# A nanobody against a DUF6869 protein from Arenicella xantha

The surface covered by this nanobody was mostly helical, with loops contributing at several points, and it mixed small residues, aliphatic side chains, charges and tryptophans. It belongs to a DUF6869 domain-containing protein from Arenicella xantha, and the sequence used may represent just one domain. Every structure and outcome here reflected how a structure prediction model saw the interface, and none came from a laboratory measurement.

Target sequence: MAYAEGVEHDPSNEAIQEFIDVTYDEPEISWKAILEIMSRGPNERVIGALSAGPLEDIIHYHGDAFIERIEEQARNDPSFRHLLGGVWRGGSIEIWNRVIKARNYKSW

Starting nanobody: QVQLVEYGGGSVQAGGYLRLSCVASGSISIILPAGWYRQAPGKERELVASITFTGITDYADSVKGRFTISRDNAKNTVYLQMNSLKPEDTAVYYCAARTLENPVRLYWGQGTQVTVSS

The two are predicted to dock like this:
């Protein structure tokens, strides 16, 4: 997953866009990549890039397919709840309301 | 150090138009999500429009169909096109954004005055 390594090591406009492009077509791959990067304890720049890029794309365009997994991950993983805090409002209202509940109504 | 600077404010007659821009300083200051807020005298600051890194937009009901937010990531710039301006749009307009420099921090510009006269 070369595109994911670009964001993890040196996030830039191009690196984030490449990750987003893959996420739009291959959200299952991107979901695994987000979780793997988060497990490595990334710095705040990487967290910002993941939140504003691929995670937001999953929520806004693939929310129906991922919302239960998002809720489960947020219940079990405080770092993932923190990551959700950077996702901006969007997508369907039903999915968005579930996301803000999953992050305990906290944003950064 | 990240700084946001607004341009394009001014005075215009009702029915007119203005285009605001917000530029992030520094070549490493990549804008993530951004928004335009406004504050009229004696009122609370309100969100007018927002845009994500990927270009997903949202608007306050009072400006839908009249205002358009856009961005040019290569220039680290966010725009607000304001059409069909009304006296009630009179306010100081602020750009706010998160950047990769410190993404947990919301950065604010100093604001630019927009005055719409009847």
């Amino acid at each position: 997953m070369a595109y994911a390594e670009g964001v993890e090591h040196d996030p830039s406009n191009e690196a984030i866009q490449e990750f987003i492009d893959v996420t739009y077509d291959e959200p299952e791959i991107s979901w695994k990549a987000i979780l793997e990067i988060m497990s490595r304890g990334p710095n705040e720049r990487v967290i910002g890039a993941l939140s504003a890029g691929p995670l937001e794309d999953i929520i806004h365009y693939h929310g129906d397919a991922f919302i239960e997994r998002i809720e489960e991950q947020a219940r079990n993983d405080p770092s993932f709840r923190h990551l959700l805090g950077g996702v901006w409002r969007g997508g369907s209202i039903e999915i968005w309301n579930r996301v803000i509940k999953a992050r305990n109504y906290k944003s950064w | 150090q990240v700084q946001l600077v607004e341009y394009g404010g001014g005075s215009v007659q009702a029915g007119g138009y203005l285009r605001l821009s917000c530029v992030a300083s520094g070549s490493i200051s990549i804008i993530l999500p951004a928004g335009w807020y406004r504050q009229a005298p004696g009122k609370e600051r309100e969100l007018v429009a927002s845009i994500t890194f990927t270009g997903i937009t949202d608007y306050a009901d009072s400006v839908k169909g009249r205002f358009t937010i856009s961005r040019d990531n290569a220039k680290n710039t966010v725009y607000l096109q304001m059409n069909s301006l009304k006296p009630e749009d009179t306010a100081v307009y602020y750009c706010a954004a998160r950047t990769l420099e410190n993404p947990v921090r919301l950065y604010w510009g100093q604001g630019t005055q927009v005055t719409v006269s009847s």

Numbering is sequential along each chain and follows no antibody scheme. In the starting model, CDR1 lay against target S12, N13, G48, A52 and W88. CDR2 ran from target N13, I16 and I20 across to E56, H60 and R89, while CDR3 covered target P11, E44, R45, A49 and W108. Each mutant was built from the best design so far, called the template, and compared with it.

## 1. L32F and F53H

Combining L32F in CDR1 with F53H in CDR2 was predicted to be severely damaging. In the template, binder L32 rested on target G48 and A52, and binder F53 lay against target N13, I16 and I20. The mutant could not be placed reliably, so its contacts were unknown. A ring may have crowded the first site, or the more polar histidine may have suited the isoleucines poorly, but the effects could not be separated.

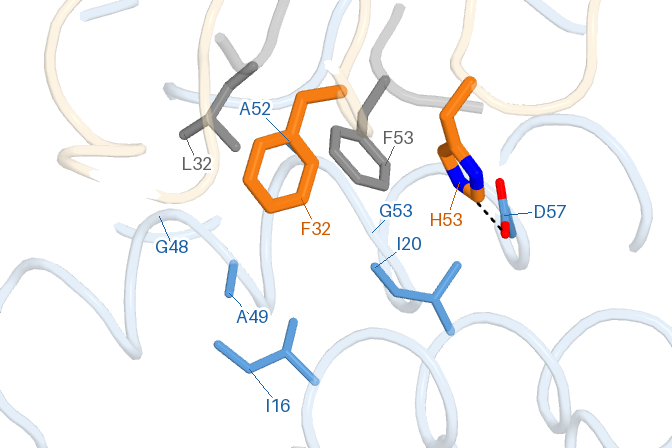
Binder L32F and F53H near target I16, I20, G48 and A52, with old side chains in gray, new ones in orange and target residues in blue. Here and below, any dashes link polar atoms that lie close in one sampled model; the discussion ignores those that don't recur across predictions.

## 2. L100T

The CDR3 replacement L100T was predicted to be damaging. The leucine had nestled among target P11, R45 and A49, whereas the threonine mutant had no dependable binding geometry. Threonine is shorter, more polar and branched close to the backbone, so it probably covered this largely nonpolar patch less well.

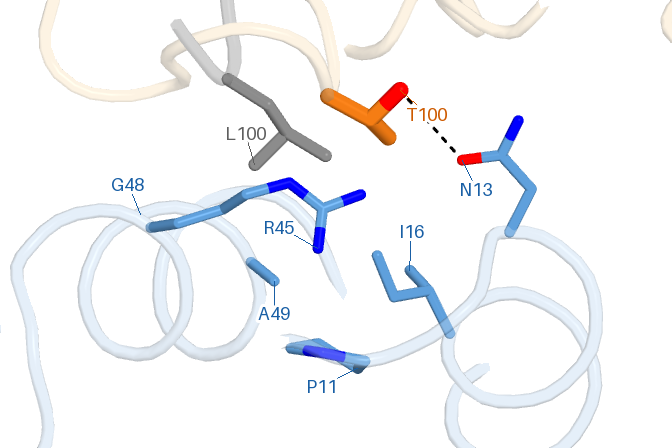
Binder L100T beside target P11, R45 and A49.

## 3. T54L and P103R

For T54L in CDR2 together with P103R in CDR3, the prediction was severely damaging. Binder T54 had touched target I20, and binder P103 had sat against target E44, G48 and W108. The mutant's position on the target was left uncertain. Arginine would put a long, charged chain where a compact ring had fitted, and leucine would add bulk beside target I20. Either could have been responsible.

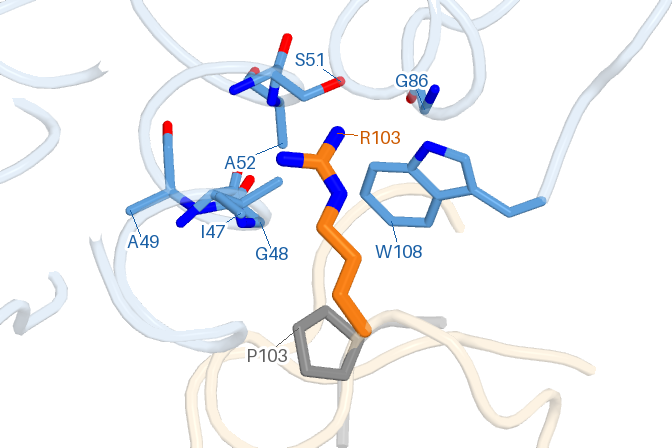
Binder P103R, laid onto the template's pose, near target G48, A52 and W108.

## 4. V104Y

V104Y, in CDR3, was predicted to be advantageous. Valine had reached only target W108. Tyrosine kept that contact, extended to target E44 and H82, and formed a hydrogen bond with the histidine. The larger ring and its polar tip apparently made use of surface beyond valine's reach, although binder S50 lost touch with target W88. This mutant became the template.

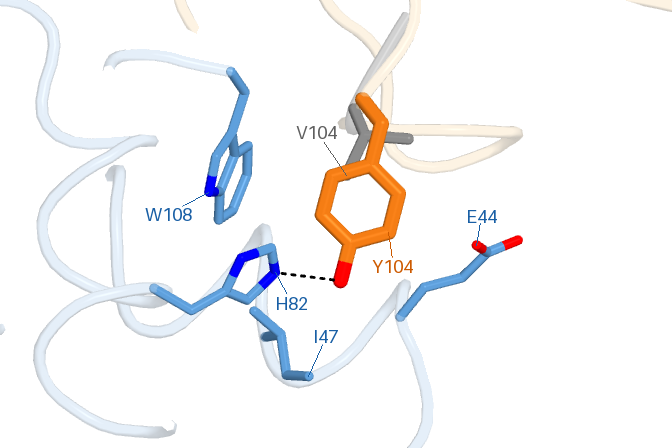
Binder V104Y among target E44, I47, H82 and W108.

## 5. F53M

Putting F53M into CDR2 was predicted to be damaging. Phenylalanine had spanned target I16 and I20, but methionine held only I16. A new contact between binder T54 and target D57 did not compensate. Both side chains are hydrophobic, so the likelier difference was shape, with a flat ring covering the isoleucines better than a narrow, flexible chain.

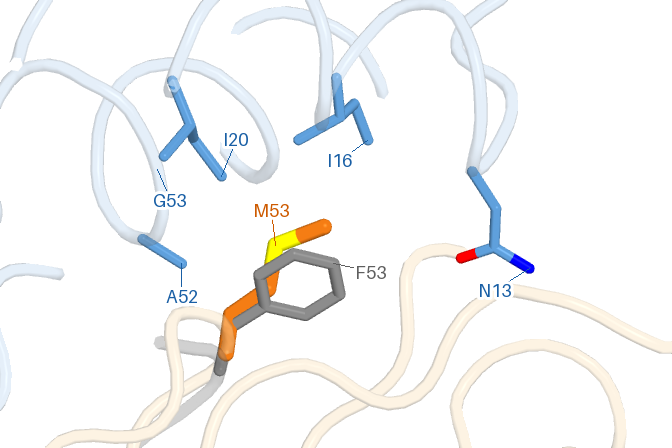
Binder F53M near target N13, I16 and I20.

## 6. L32Y

The CDR1 replacement L32Y came out as severely damaging in the prediction. Tyrosine stayed against target A52 but lost leucine's contact with G48, while binder T54 picked up target D57. Glycine and alanine let a partner come very close to a helix, and there was probably too little room to seat a ring. That reading also fitted mutant 1, which carried phenylalanine here.

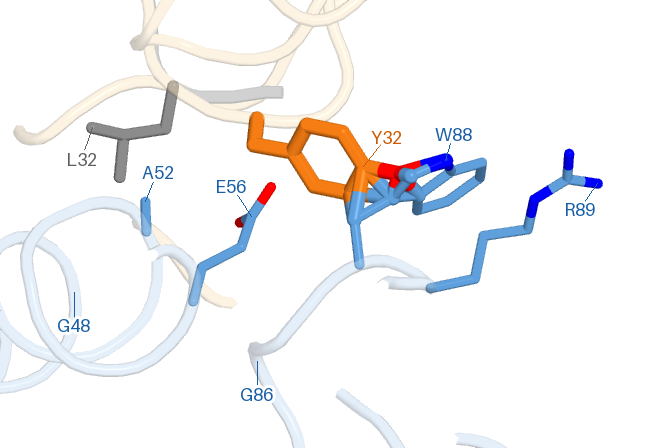
Binder L32Y near target G48, A52 and W88.

## 7. F53Y and T54G

The neighboring CDR2 replacements F53Y and T54G were together predicted to be advantageous. Tyrosine preserved the ring's contacts with target I16 and I20 and added hydrogen bonding to target N13, including its backbone. Glycine only grazed target I20, which threonine had contacted, and D57. Binder S50 also regained target W88.

The hydroxyl offered a natural explanation, but glycine may have helped the loop settle, and neither replacement was tested alone. Both were carried into the template.

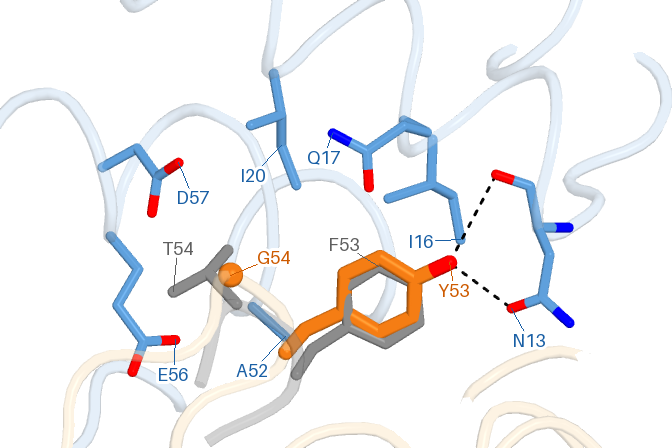
Binder F53Y and T54G near target N13, I16, I20 and D57.

## 8. I30W

I30W, in CDR1, was predicted to be severely damaging. Like isoleucine, tryptophan lay against target S12 and N13, and it added a hydrogen bond to the backbone of target P11. Binder L100 also gained target G48. These contacts did not explain the result, though the bulky indole may have been awkward to accommodate.

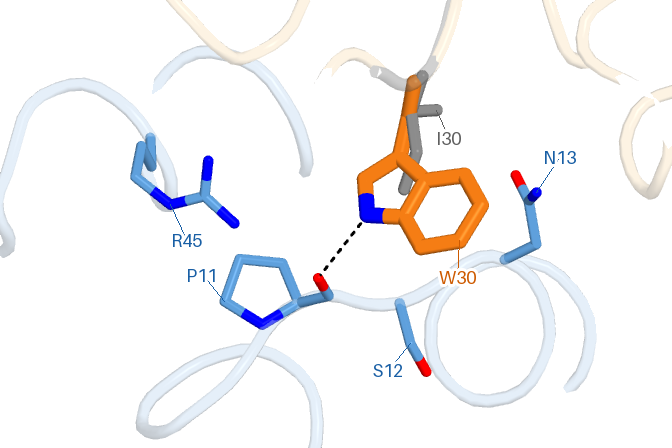
Binder I30W beside target P11, S12 and N13.

## 9. Y53G

With Y53G in CDR2, the predicted effect was severely damaging. The replacement removed both the ring that covered target I16 and I20 and the hydroxyl that engaged N13, and no trustworthy arrangement of the complex emerged. Along with the methionine mutant, this suggested that binder position 53 was an anchor, although adjacent glycines may also have loosened the loop.

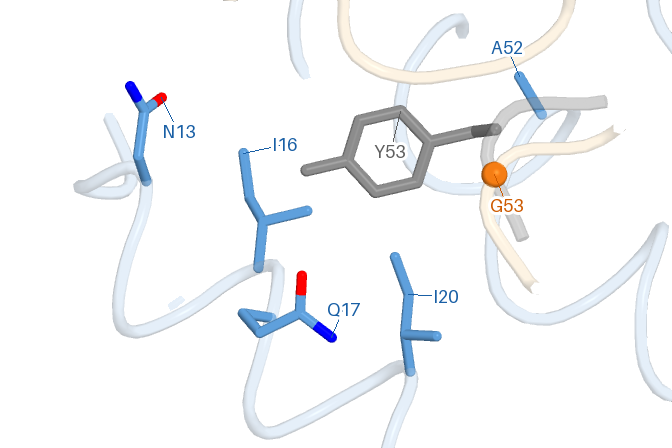
Binder Y53G near target N13, I16 and I20.

## 10. P33V

The prediction for P33V, in CDR1, was advantageous. Proline and valine both contacted target W88, and the gains appeared nearby: binder S50 now formed a hydrogen bond with that tryptophan, and binder T52 came against it. Releasing proline's backbone constraint while keeping a small hydrophobic side chain may have let these residues close around the indole. V33 joined the template.

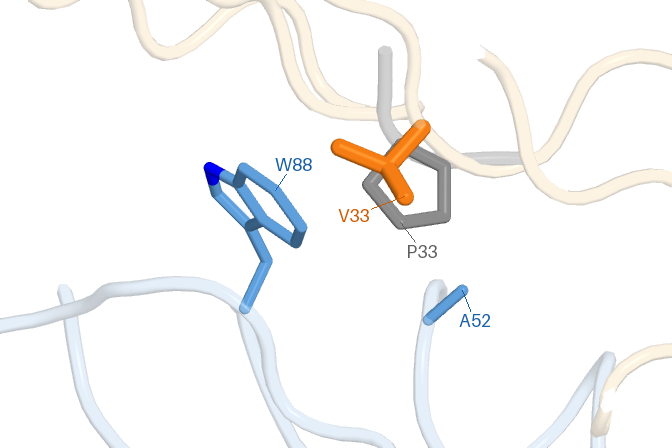
Binder P33V with target A52 and W88.

## 11. I28G

I28G, also in CDR1, was predicted to be damaging. In the template, the isoleucine leaned on target R45, which glycine hardly reached. Arginine offers a hydrocarbon stem as well as a charge, so the loss may have been one of nonpolar contact, perhaps compounded by a more mobile loop.

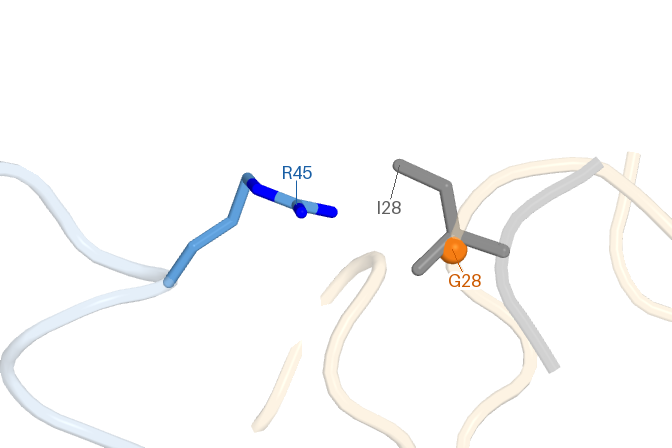
Binder I28G beside target R45.

## 12. L100V

Shortening a CDR3 side chain with L100V was predicted to be damaging. Valine retained target R45 but gave up P11 and A49, and the template's hydrogen bond between binder T52 and target E56 disappeared. Since valine resembles threonine in shape but is nonpolar, the trouble in mutant 2 was unlikely to be polarity alone. The site seemed to need leucine's reach.

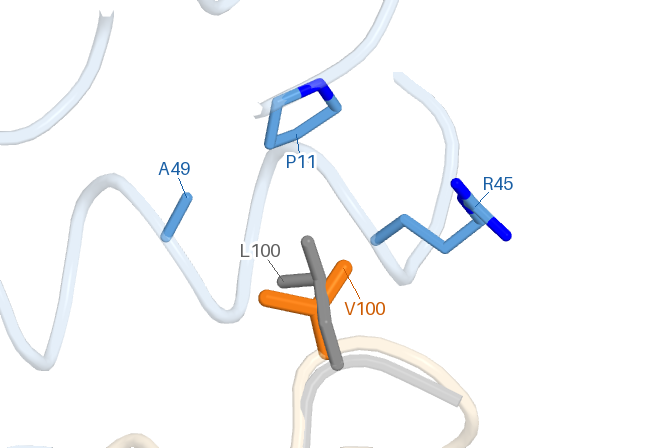
Binder L100V among target P11, R45 and A49.

## 13. D58G and Y104R

D58G, in CDR2, paired with Y104R, in CDR3, was predicted to be severely damaging. Binder D58, originally in a salt bridge with target R89, only brushed it in this template, and glycine made no consistent contact. Arginine kept the hydrogen bond to target H82 and the contact with W108, and it met E44 through a salt bridge.

On contacts alone this looked reasonable, so the cause remained unclear. Losing the aromatic face or making CDR2 more flexible could each have contributed.

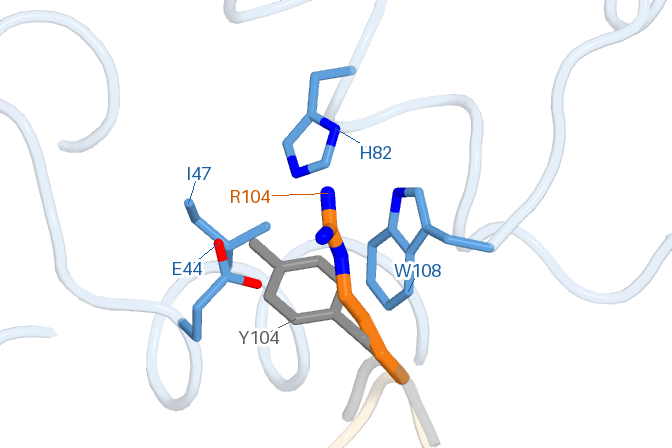
Binder Y104R among target E44, H82 and W108.

## 14. Y53W and R98I

The combination of Y53W in CDR2 and R98I in CDR3 was predicted to be severely damaging. Binder Y53 had engaged target N13, I16 and I20, while binder R98 had lain against target W108 and hydrogen-bonded to its backbone. The mutant yielded no convincing placement. Tryptophan is wider than tyrosine and lacks its hydroxyl, and an isoleucine side chain cannot donate a hydrogen bond, so both replacements were plausible causes.

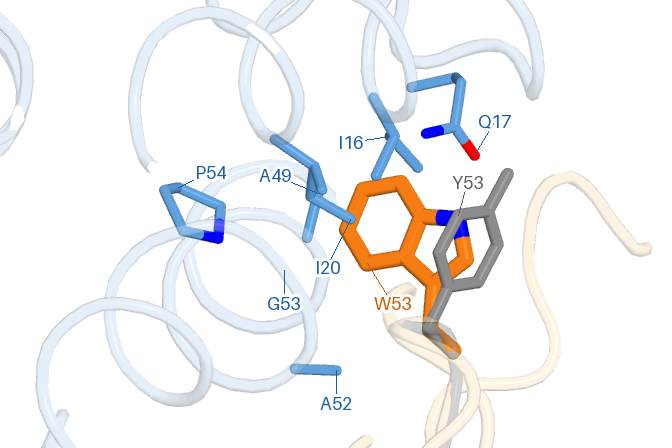
Binder Y53W, laid onto the template's pose, near target I16, I20, A49 and A52.

## 15. I56F

I56F, in CDR2, was predicted to be tolerated, with essentially no change. Isoleucine had contacted target H60, and phenylalanine spread further to D57 and Y61. There was apparently room for a ring here, but the wider contact brought no clear benefit, and the template kept isoleucine.

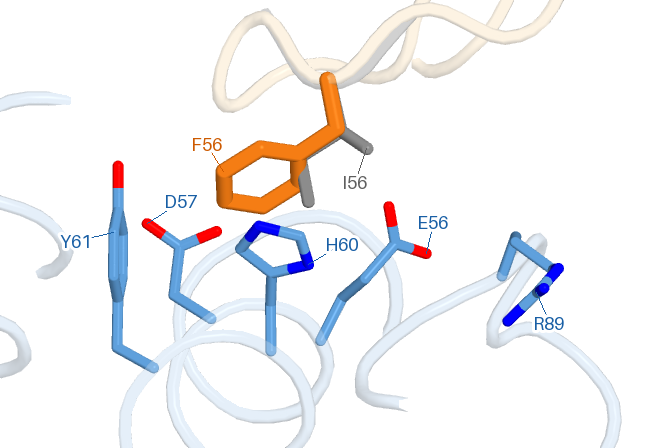
Binder I56F near target D57, H60 and Y61.

## 16. V33A and Y104F

Together, V33A in CDR1 and Y104F in CDR3 were predicted to be damaging. Alanine still touched target W88, as binder L106 now did too. Phenylalanine retained target E44, H82 and W108 and added I47, but lost the hydrogen bond to H82. The bond from binder T52 to target E56 was also lost. The missing hydroxyl may have mattered, but so may the smaller side chain against target W88.

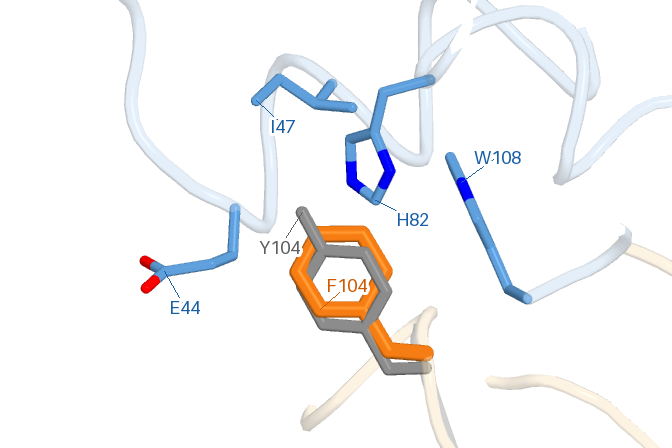
Binder Y104F among target E44, I47, H82 and W108.

## The final design

The best design was mutant 10, which carried P33V, F53Y, T54G and V104Y. Together these replacements were predicted to be strongly advantageous relative to the starting nanobody, and the interface was modelled with confidence.

Final nanobody: QVQLVEYGGGSVQAGGYLRLSCVASGSISIILVAGWYRQAPGKERELVASITYGGITDYADSVKGRFTISRDNAKNTVYLQMNSLKPEDTAVYYCAARTLENPYRLYWGQGTQVTVSS

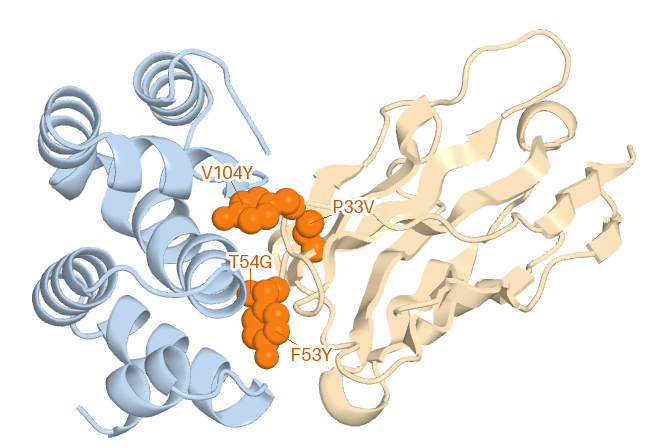
The final complex, with the target in pale blue, the binder in pale orange and side chains that differ from the start as orange spheres.

## What this target wants from a binder

The predictions favored tyrosines whose rings and hydroxyls both found partners. Binder Y53, introduced with G54, covered target I16 and I20 and hydrogen-bonded to N13. Binder Y104 lay against target E44 and W108 and hydrogen-bonded to H82.

Elsewhere they favored modest aliphatic side chains on the binder: I28 on target R45, I30 on S12 and N13, L32 on G48 and A52, and L100 across P11, R45 and A49. Binder V33 was preferred to proline at target W88, with binder S50 and T52 alongside. Binder R98 and P103 stayed against target W108, though neither was tested alone, and binder position 56 accepted isoleucine or phenylalanine.

The predictions argued against tryptophan at binder position 30, tyrosine and possibly other rings at 32, methionine or glycine at 53, and shorter side chains at 28 or 100. Extra contacts alone did not assure improvement, and the favored side chains seemed to be those whose size and shape matched their patch of the target.